# Reading a nanobody's interface with a bacterial redox enzyme

The surface this nanobody covers is a patch of helices and loops on a bacterial protein of the iron-containing redox enzyme family. It combines acidic helix faces with scattered hydrophobic side chains and exposed backbone. Every structure and every effect described here comes from computer prediction, not from measurement.

Target: MTRIELQYKLVLSRKGENMALTEVFMTADELAKMTPEEFVDQIRHECMKPGRGMHNHPFVTGLEAGTITIPQLQLFTEQFYLHISKMLPWIGAIYVRCPHEEVRTALVKNLAEECTGYETQTDAHPELLLQFAQALGSDTDAIKASEQRPAGRRVTDYFEFMGLCREWYVPLSAIGIGLESFVPETFTRMVAAFKDNYGMSDEDVIFWTMHILADQDHGDEGIEMVENYAITGEARKAVFDGTVETSRLFHDLWMIYEQA

Starting nanobody: EVQLQESGGGLVQAGGSLRLSCAASGSDISTKIAGWYRQAPGKQREVVAVIYVDSSTNYVDSVKGRFTISRDNAKNTVYLQMNSLKPEDTAVYYCNVRKLFNRGDEEWGKGTLVTVSS

This is the structural model for those sequences.
Amino acid sequence: MTRIELQYKLVLSRKGENMALTEVFMTADELAKMTPEEFVDQIRHECMKPGRGMHNHPFVTGLEAGTITIPQLQLFTEQFYLHISKMLPWIGAIYVRCPHEEVRTALVKNLAEECTGYETQTDAHPELLLQFAQALGSDTDAIKASEQRPAGRRVTDYFEFMGLCREWYVPLSAIGIGLESFVPETFTRMVAAFKDNYGMSDEDVIFWTMHILADQDHGDEGIEMVENYAITGEARKAVFDGTVETSRLFHDLWMIYEQA
Amino acid sequence: EVQLQESGGGLVQAGGSLRLSCAASGSDISTKIAGWYRQAPGKQREVVAVIYVDSSTNYVDSVKGRFTISRDNAKNTVYLQMNSLKPEDTAVYYCNVRKLFNRGDEEWGKGTLVTVSS
């Protein structure tokens, strides 16, 4: 089977229509020829396309237009909480598998902040998201007892796959480049919409405002890790495929709001 | 004053060998990521080889098996042994040291020219 046979296209439609993805296939040789900066830019370019990641996600534009209903926002928040809660142990698993102390140090600082809020003098970050849910009128005990929907489970399953079958820098890139590097811009837009269109206070949105600053650093750190450690064509191929696929699966997680 | 000083460049015939050296002063390379980069005429600078704090190494595909990065922490010096040189290896070679997540600590050498004649 040739590499070309693995490549296909999905047609992306404009708002309010079928969402389709353009599948991308790049060879290890093509990726190896790029500078580190070009390689990271290529990943981010793919993650910015419709149907991937959080950049210009229909949920975000819907919040800005005021068209997301409270039940939709409640379901989104529930399923995002479950995602965050299941991802924290995977940061710990990356720590165990990474042989480089400088990377491990960054991972433990990230995990400690997410789990405790110690550095920022806040509650643990999953608890901050439950505070947002409570401001929406959600039952936070019901959220904690809720079941992950299939789109969220697919993200969790993919991280389990990468954790078992890929080098440590692959899931790290998926988190840092594919997700966290887009958080400052995206969450800035969402905070503005929460306040302007949903009447929420500064206290209600602490989860989001906290991550604007924190994930600028984490995204930059993820970029630096990939630039320094994924320098062969084989490593870049694994990073590229894992990060782009994670961005697609994450997009579907955020689309769960439509099921409300 | 002088922070990274490359040496060992020059003209060599295809198939030949060169050993580049990068002597550091004012910076302890044992605690940093060190690397060799190259820039051919009309091209962007590209990574060639990296040596990490734990002394593990990594190489771009085009030089794997031919080039060896090493360091001597006692001499605060990084080396690049280049064997089986090809005309495509012709470039200015730069030494770099950096501490991960600390951009103000990145240092570059001024470069040393390697010319591989066919």

Numbering runs sequentially along each chain rather than following an antibody scheme. On the target, one helix carries Glu221, Glu224, Met225, Asn228 and Tyr229 and leads into a loop with Ile231 and Thr232. Nearby, a loop with Pro99 and His100 runs into a helix bearing Glu102, Val103 and Ala106. The nanobody meets this patch mainly through its CDR2 and CDR3 loops and some framework residues. Every swap is in the binder, and each design is compared with the working design, the best so far, which at first is the starting nanobody.

1. V50M+Y52Q+N58H+L100R alters both loops. In CDR2, Val50 grazes the target's Ile231, Tyr52 lies against its His100, Asn228 and Tyr229, and Asn58 hydrogen-bonds to the Tyr229 backbone. In CDR3, Leu100 rests on the target's Glu102, Val103 and Tyr229. The result is a large predicted loss. The model finds no convincing placement for this nanobody, so no new contacts can be read and no single swap can be blamed.

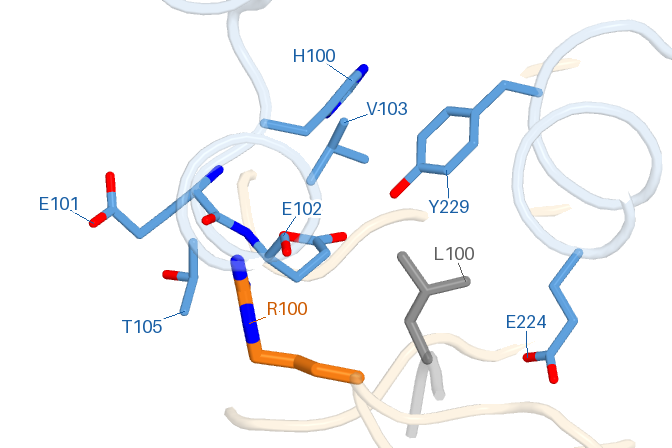
L100R overlaid on the earlier pose near the target's Glu102, Val103 and Tyr229, with the old side chain gray, the new one orange and target residues blue. The close-ups each come from a single predicted structure, whose polar contacts are dashed; the text follows the consensus of the predictions, so the two can differ.

2. Y52F+V53R+L100V+F101Y again changes the binder's Tyr52 and Leu100. It also replaces Val53, which brushes the target's Glu102, and Phe101, which sits on the target's Ala106, Glu221, Glu224 and Met225. This design is expected to be a much weaker binder, and its docking is uncertain. Three of the swaps look mild, but small changes in shape and polarity may add up.

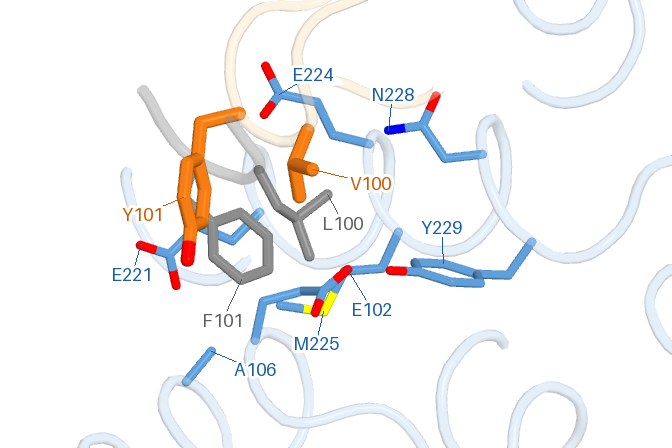
F101Y and L100V beside the target's Glu102, Ala106, Met225 and Tyr229.

3. F101R replaces only the CDR3 ring that covers the target's Ala106, Glu221, Glu224 and Met225. The design is predicted to bind more weakly. Arg101 keeps a backbone hydrogen bond to Glu224 and forms a salt bridge with Glu221, while the binder's Arg103 pairs with the target's Glu227. However, the packing against Met225 and Glu224 disappears. Exposed charge pairs compete with water, and here they probably fail to repay the lost ring contact.

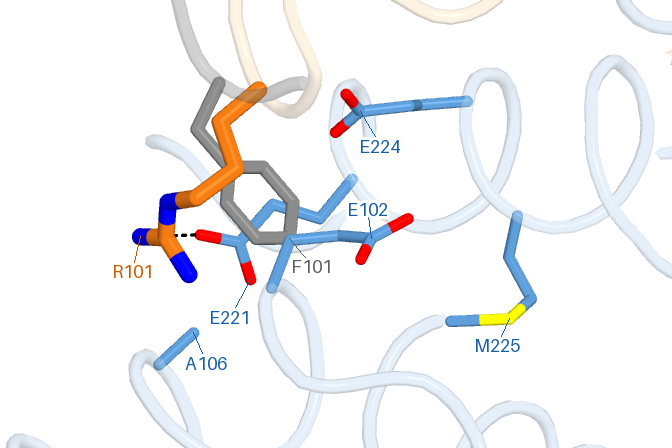
F101R among the target's Ala106, Glu221, Glu224 and Met225.

4. N58Y changes the CDR2 asparagine that bonds to the backbone of the target's Tyr229 and leans on Ile231. The swap is predicted to be very harmful, leaving no reliable pose. A short amide can reach backbone in close quarters, whereas tyrosine probably both forfeits that bond and crowds the neighboring loop.

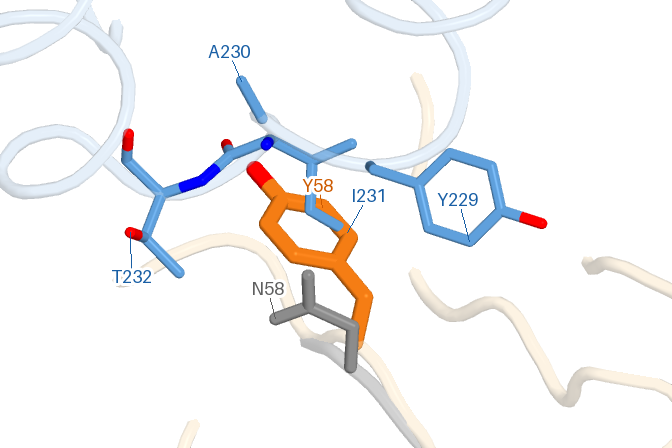
N58Y overlaid on the earlier pose, by the target's Tyr229, Ala230, Ile231 and Thr232.

5. D54N acts on a CDR2 aspartate that makes only glancing contact with the target's Pro99 and His100. It brings a predicted gain and becomes the working design. Asn54 hydrogen-bonds to both His100 and the Pro99 backbone, although the binder's Tyr52 stops packing against the target's Asn228. The likely explanation is that asparagine, nearly the same shape as aspartate, can donate a hydrogen bond to a backbone carbonyl, which a charged carboxylate cannot.

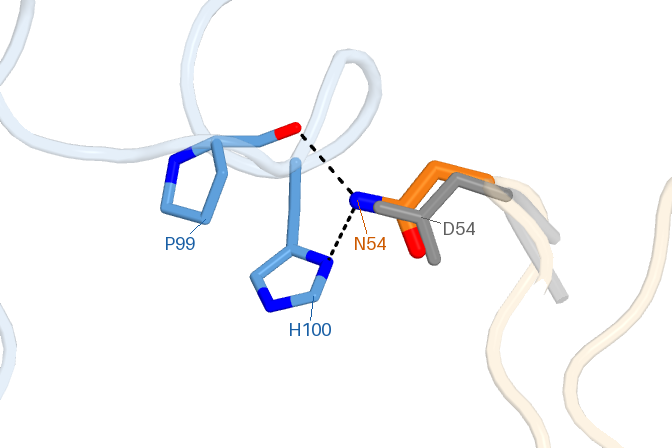
D54N next to the target's Pro99 and His100.

6. Y52T+S56H+N58L+R98Q comes next. The binder's Tyr52 covers the target's His100 and Tyr229 and bonds to the Asn228 backbone. Ser56 skims the target's His100, Asn58 rests on Ile231, and Arg98 in CDR3 hydrogen-bonds to Asn228. Together the swaps give a large predicted loss, with no dependable complex. Removing the ring at 52 and the amide at 58 is a plausible cause, but the effects cannot be separated.

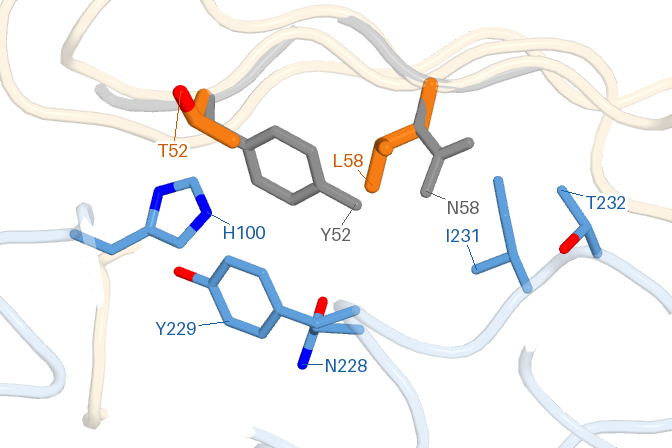
Y52T and N58L overlaid on the earlier pose, with the target's His100, Asn228, Tyr229 and Ile231.

7. N54Y replaces the asparagine now bonded to the target's Pro99 backbone and His100. This nanobody is predicted to bind far more weakly and cannot be placed with confidence. Tyrosine can also donate a hydrogen bond, but its hydroxyl sits much farther from the main chain. The position seems to need a donor of the right length.

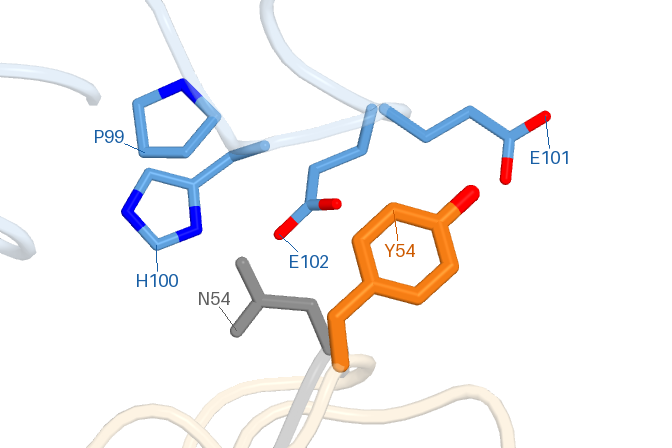
N54Y overlaid on the earlier pose, near the target's Pro99, His100 and Glu102.

8. V50L lengthens a CDR2 side chain that only just reaches the target's Ile231. The swap is predicted to be helpful and joins D54N in the working design. Leu50 packs properly against Ile231, and the framework's Asp61 recovers a hydrogen bond to the target's Gly233 backbone that the starting nanobody also makes. One extra carbon probably closes a small gap between hydrophobic surfaces.

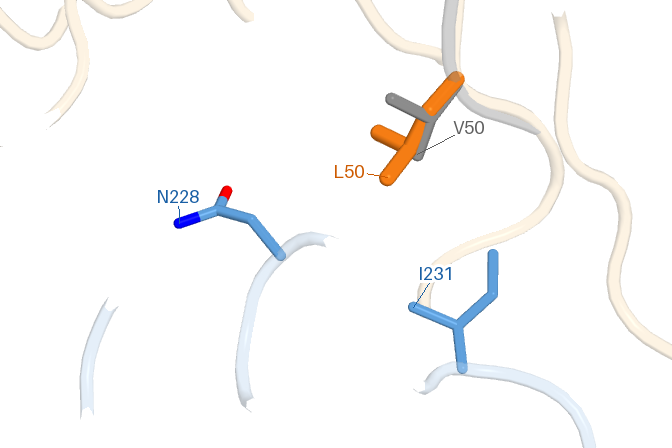
V50L beside the target's Asn228 and Ile231.

9. Y52H+N54K+N58L+Y59W stays within CDR2. The binder's Tyr52, Asn54 and Asn58 bond to the target's backbone at Asn228, Pro99 and Tyr229 respectively, while Tyr59 lightly touches its Ile231 and Thr232. A much weaker binder is expected, and no trustworthy pose emerges. Backbone bonds demand precise distances and angles, so changing all their partners together may leave the loop unanchored.

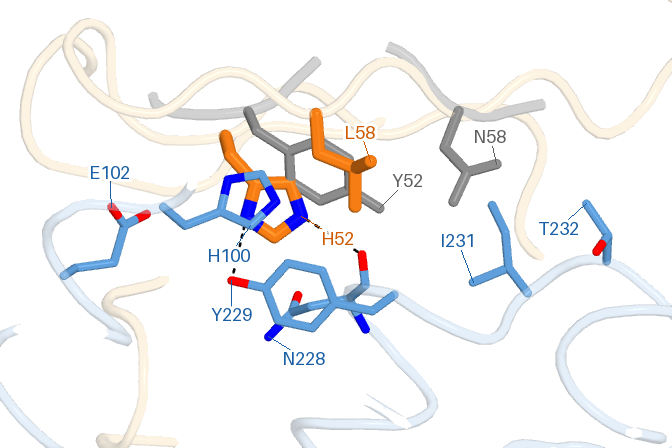
Y52H and N58L with the target's His100, Asn228, Tyr229 and Ile231.

10. I33L+L50F+V53I+N58Y reaches into CDR1, where Ile33 contacts the target's Asn228. The binder's Leu50 and Asn58 both rest on the target's Ile231, and Val53 now rests on its Glu102. The predicted loss is large, and the pose is unresolved. N58Y is very harmful alone in design 4 and could account for this, so little is learned about the other swaps.

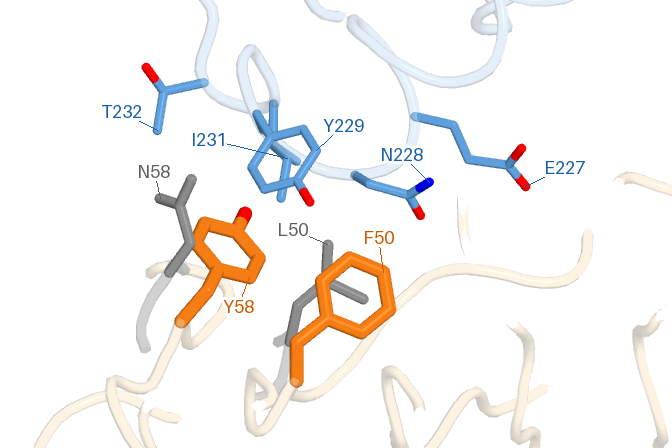
L50F and N58Y near the target's Asn228, Tyr229, Ile231 and Thr232.

11. Y52I isolates the tyrosine that lies on the target's His100 and Tyr229 and bonds to the Asn228 backbone. The design is predicted to bind much more weakly, with no settled docking. Isoleucine is hydrophobic but shorter, branched and unable to hydrogen-bond through its side chain. Hydrophobicity alone appears insufficient here.

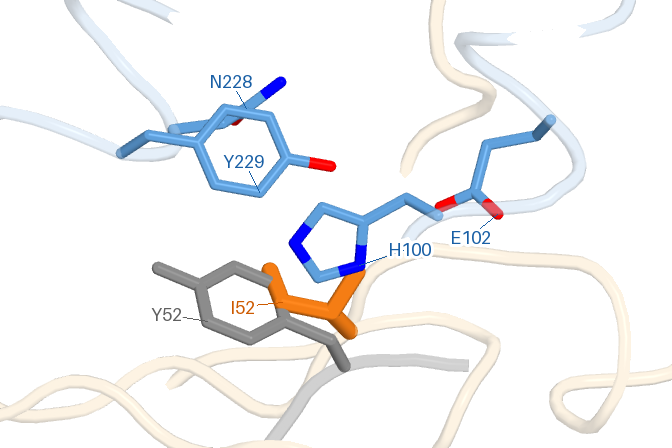
Y52I near the target's His100, Glu102, Asn228 and Tyr229.

12. Y52D+N54Y+N58G+F101Y replaces the CDR2 residues that bond to the target's Asn228, Pro99 and Tyr229, along with the CDR3 ring on its Ala106 and Met225. The combination is predicted to be severely harmful, and the model offers no firm pose. N54Y could be enough by itself, so whether binder position 101 tolerates tyrosine remains open.

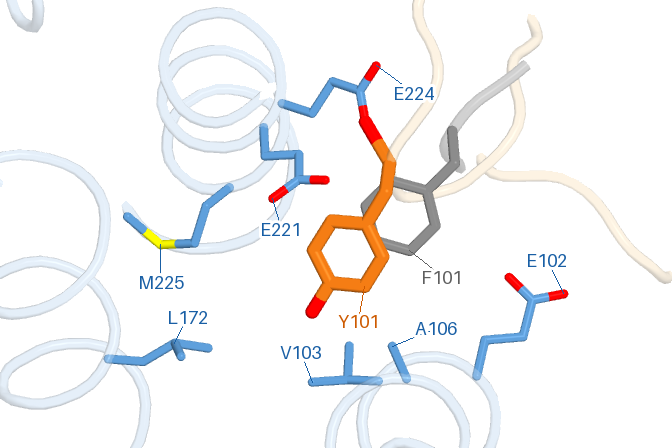
F101Y among the target's Val103, Ala106, Glu221, Glu224 and Met225.

13. D105A removes a charge from a CDR3 residue with no lasting target contact. It is predicted to be harmless, with no real gain, and the working design is unchanged. Ala105 also stays clear of the target. The framework's Gln44 loses a hydrogen bond to the target's Glu38, which suggests that this bond matters little.

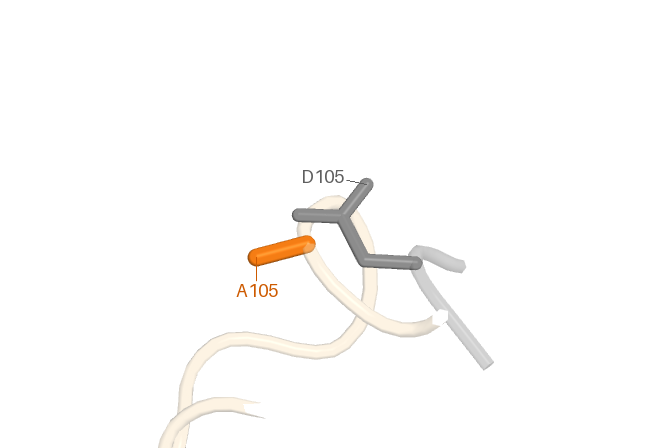
D105A, with no target residue close enough to be drawn.

14. L50F+N54I+Y59K+N102L changes the binder's Leu50, which packs against the target's Ile231, and Asn54, which bonds to Pro99 and His100. Tyr59 merely brushes the target's Ile231 and Thr232, as Asn102 does Glu224. This is expected to be a far weaker binder, and it lacks a credible pose. Isoleucine cannot reproduce the amide's bonds and phenylalanine may overfill position 50, though neither swap is tested alone.

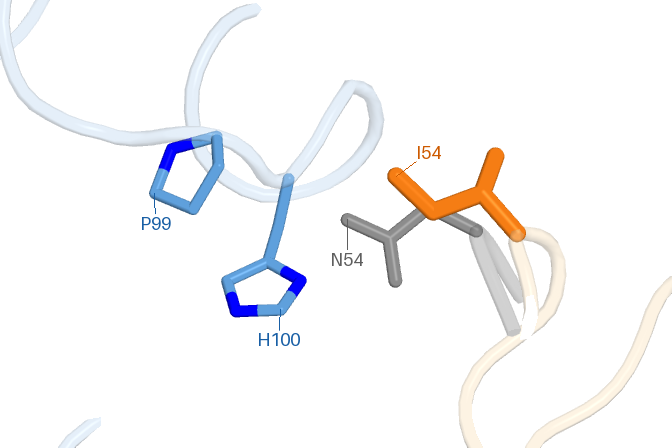
N54I overlaid on the earlier pose, by the target's Pro99 and His100.

15. R98K+N102D+R103K+D105A reworks CDR3. The binder's Arg98 bonds to the target's Asn228, Asn102 and Arg103 graze its Glu224 (Arg103 also Glu227), and Asp105 has no steady partner. The design is predicted to bind more tightly, and all four swaps enter the working design. Lys98 keeps the Asn228 bond, while the other three make no persistent contact. The binder's Ile33 loses its packing on Asn228, and Gln44 its bond to Glu38. These contacts do not explain the gain. D105A alone is neutral, and no individual swap can take the credit.

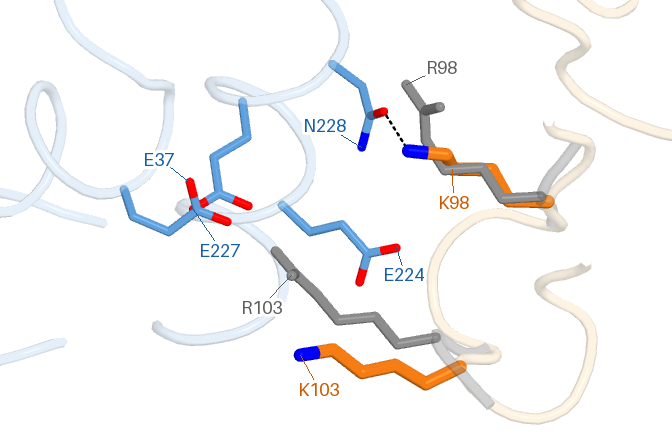
R103K and R98K near the target's Glu224, Glu227 and Asn228.

16. G104R adds a long, charged side chain at a CDR3 position with no regular target contact. Predicted binding is essentially unchanged, and the swap is not kept. Arg104 finds no steady partner either, so positive charge near this acidic surface seems to offer little unless it reaches something.

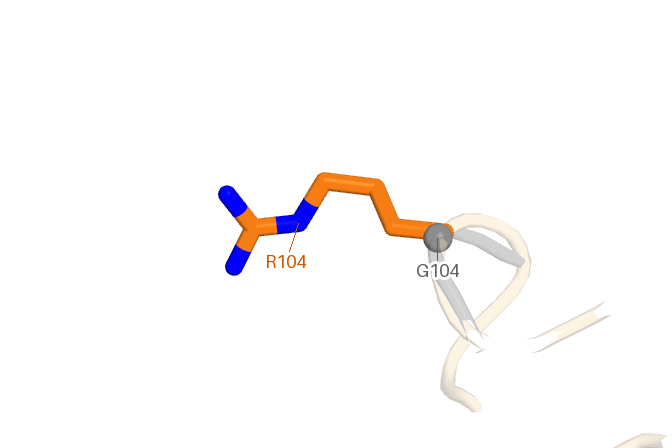
G104R, with no target residue within drawing distance.

17. Y52R returns to the tyrosine that covers the target's His100 and Tyr229 and bonds to the Asn228 backbone. The outcome is a large predicted loss, and the working design stands. Arg52 keeps those same partners. The binder's Tyr37 and Lys98 even gain bonds to the target's Glu227, and Ile33 packs on Asn228 again. However, Asn58 loses its bond to the Tyr229 backbone, and Leu100 its packing on Glu224. The contacts only partly explain so large a drop; a flexible, charged chain may seat the interface less precisely than a rigid ring.

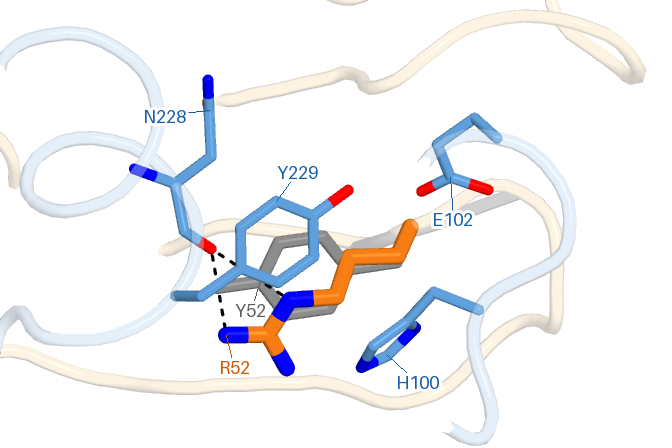
Y52R among the target's His100, Glu102, Asn228 and Tyr229.

The best overall is design 15, which carries V50L+D54N+R98K+N102D+R103K+D105A. Its interface is modelled with confidence, and it is predicted to bind far more tightly than the starting nanobody.

Final nanobody: EVQLQESGGGLVQAGGSLRLSCAASGSDISTKIAGWYRQAPGKQREVVALIYVNSSTNYVDSVKGRFTISRDNAKNTVYLQMNSLKPEDTAVYYCNVKKLFDKGAEEWGKGTLVTVSS

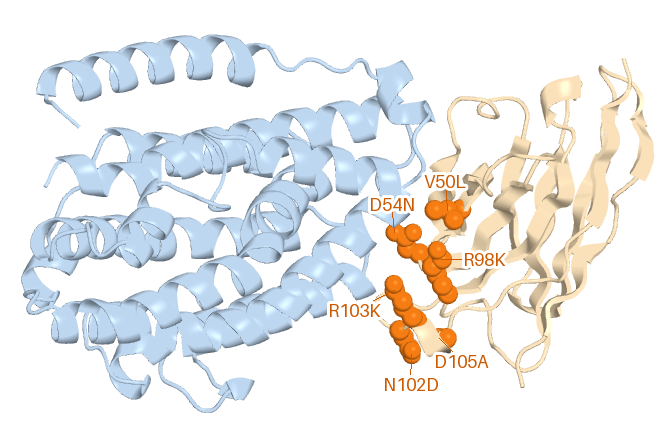
The whole final complex, with the target pale blue, the binder pale orange and side chains that differ from the start as orange spheres.

For this target, the predictions favor a closely fitted CDR2. They favor tyrosine at binder position 52, against the target's His100 and Tyr229, and short amides at 54 and 58 that reach the target's backbone at Pro99 and Tyr229. At 50, leucine suits the target's Ile231 better than valine does. The framework's Val47 and Asp61 support the same edge, at Ile231 and at Thr232 and Gly233.

In CDR3, the predictions favor phenylalanine over arginine at 101, covering the target's Ala106 and Met225. The best design also keeps Leu100 against the target's Tyr229 and a hydrogen-bond donor at 98 for Asn228, although neither position is tested alone. Binder positions 104 and 105 tolerate the swaps tried.

The predictions argue against bulky rings at 54 or 58, against isoleucine or arginine at 52, and against changing several CDR2 anchors together. They also caution against giving up ring packing for salt bridges, however acidic the surface looks.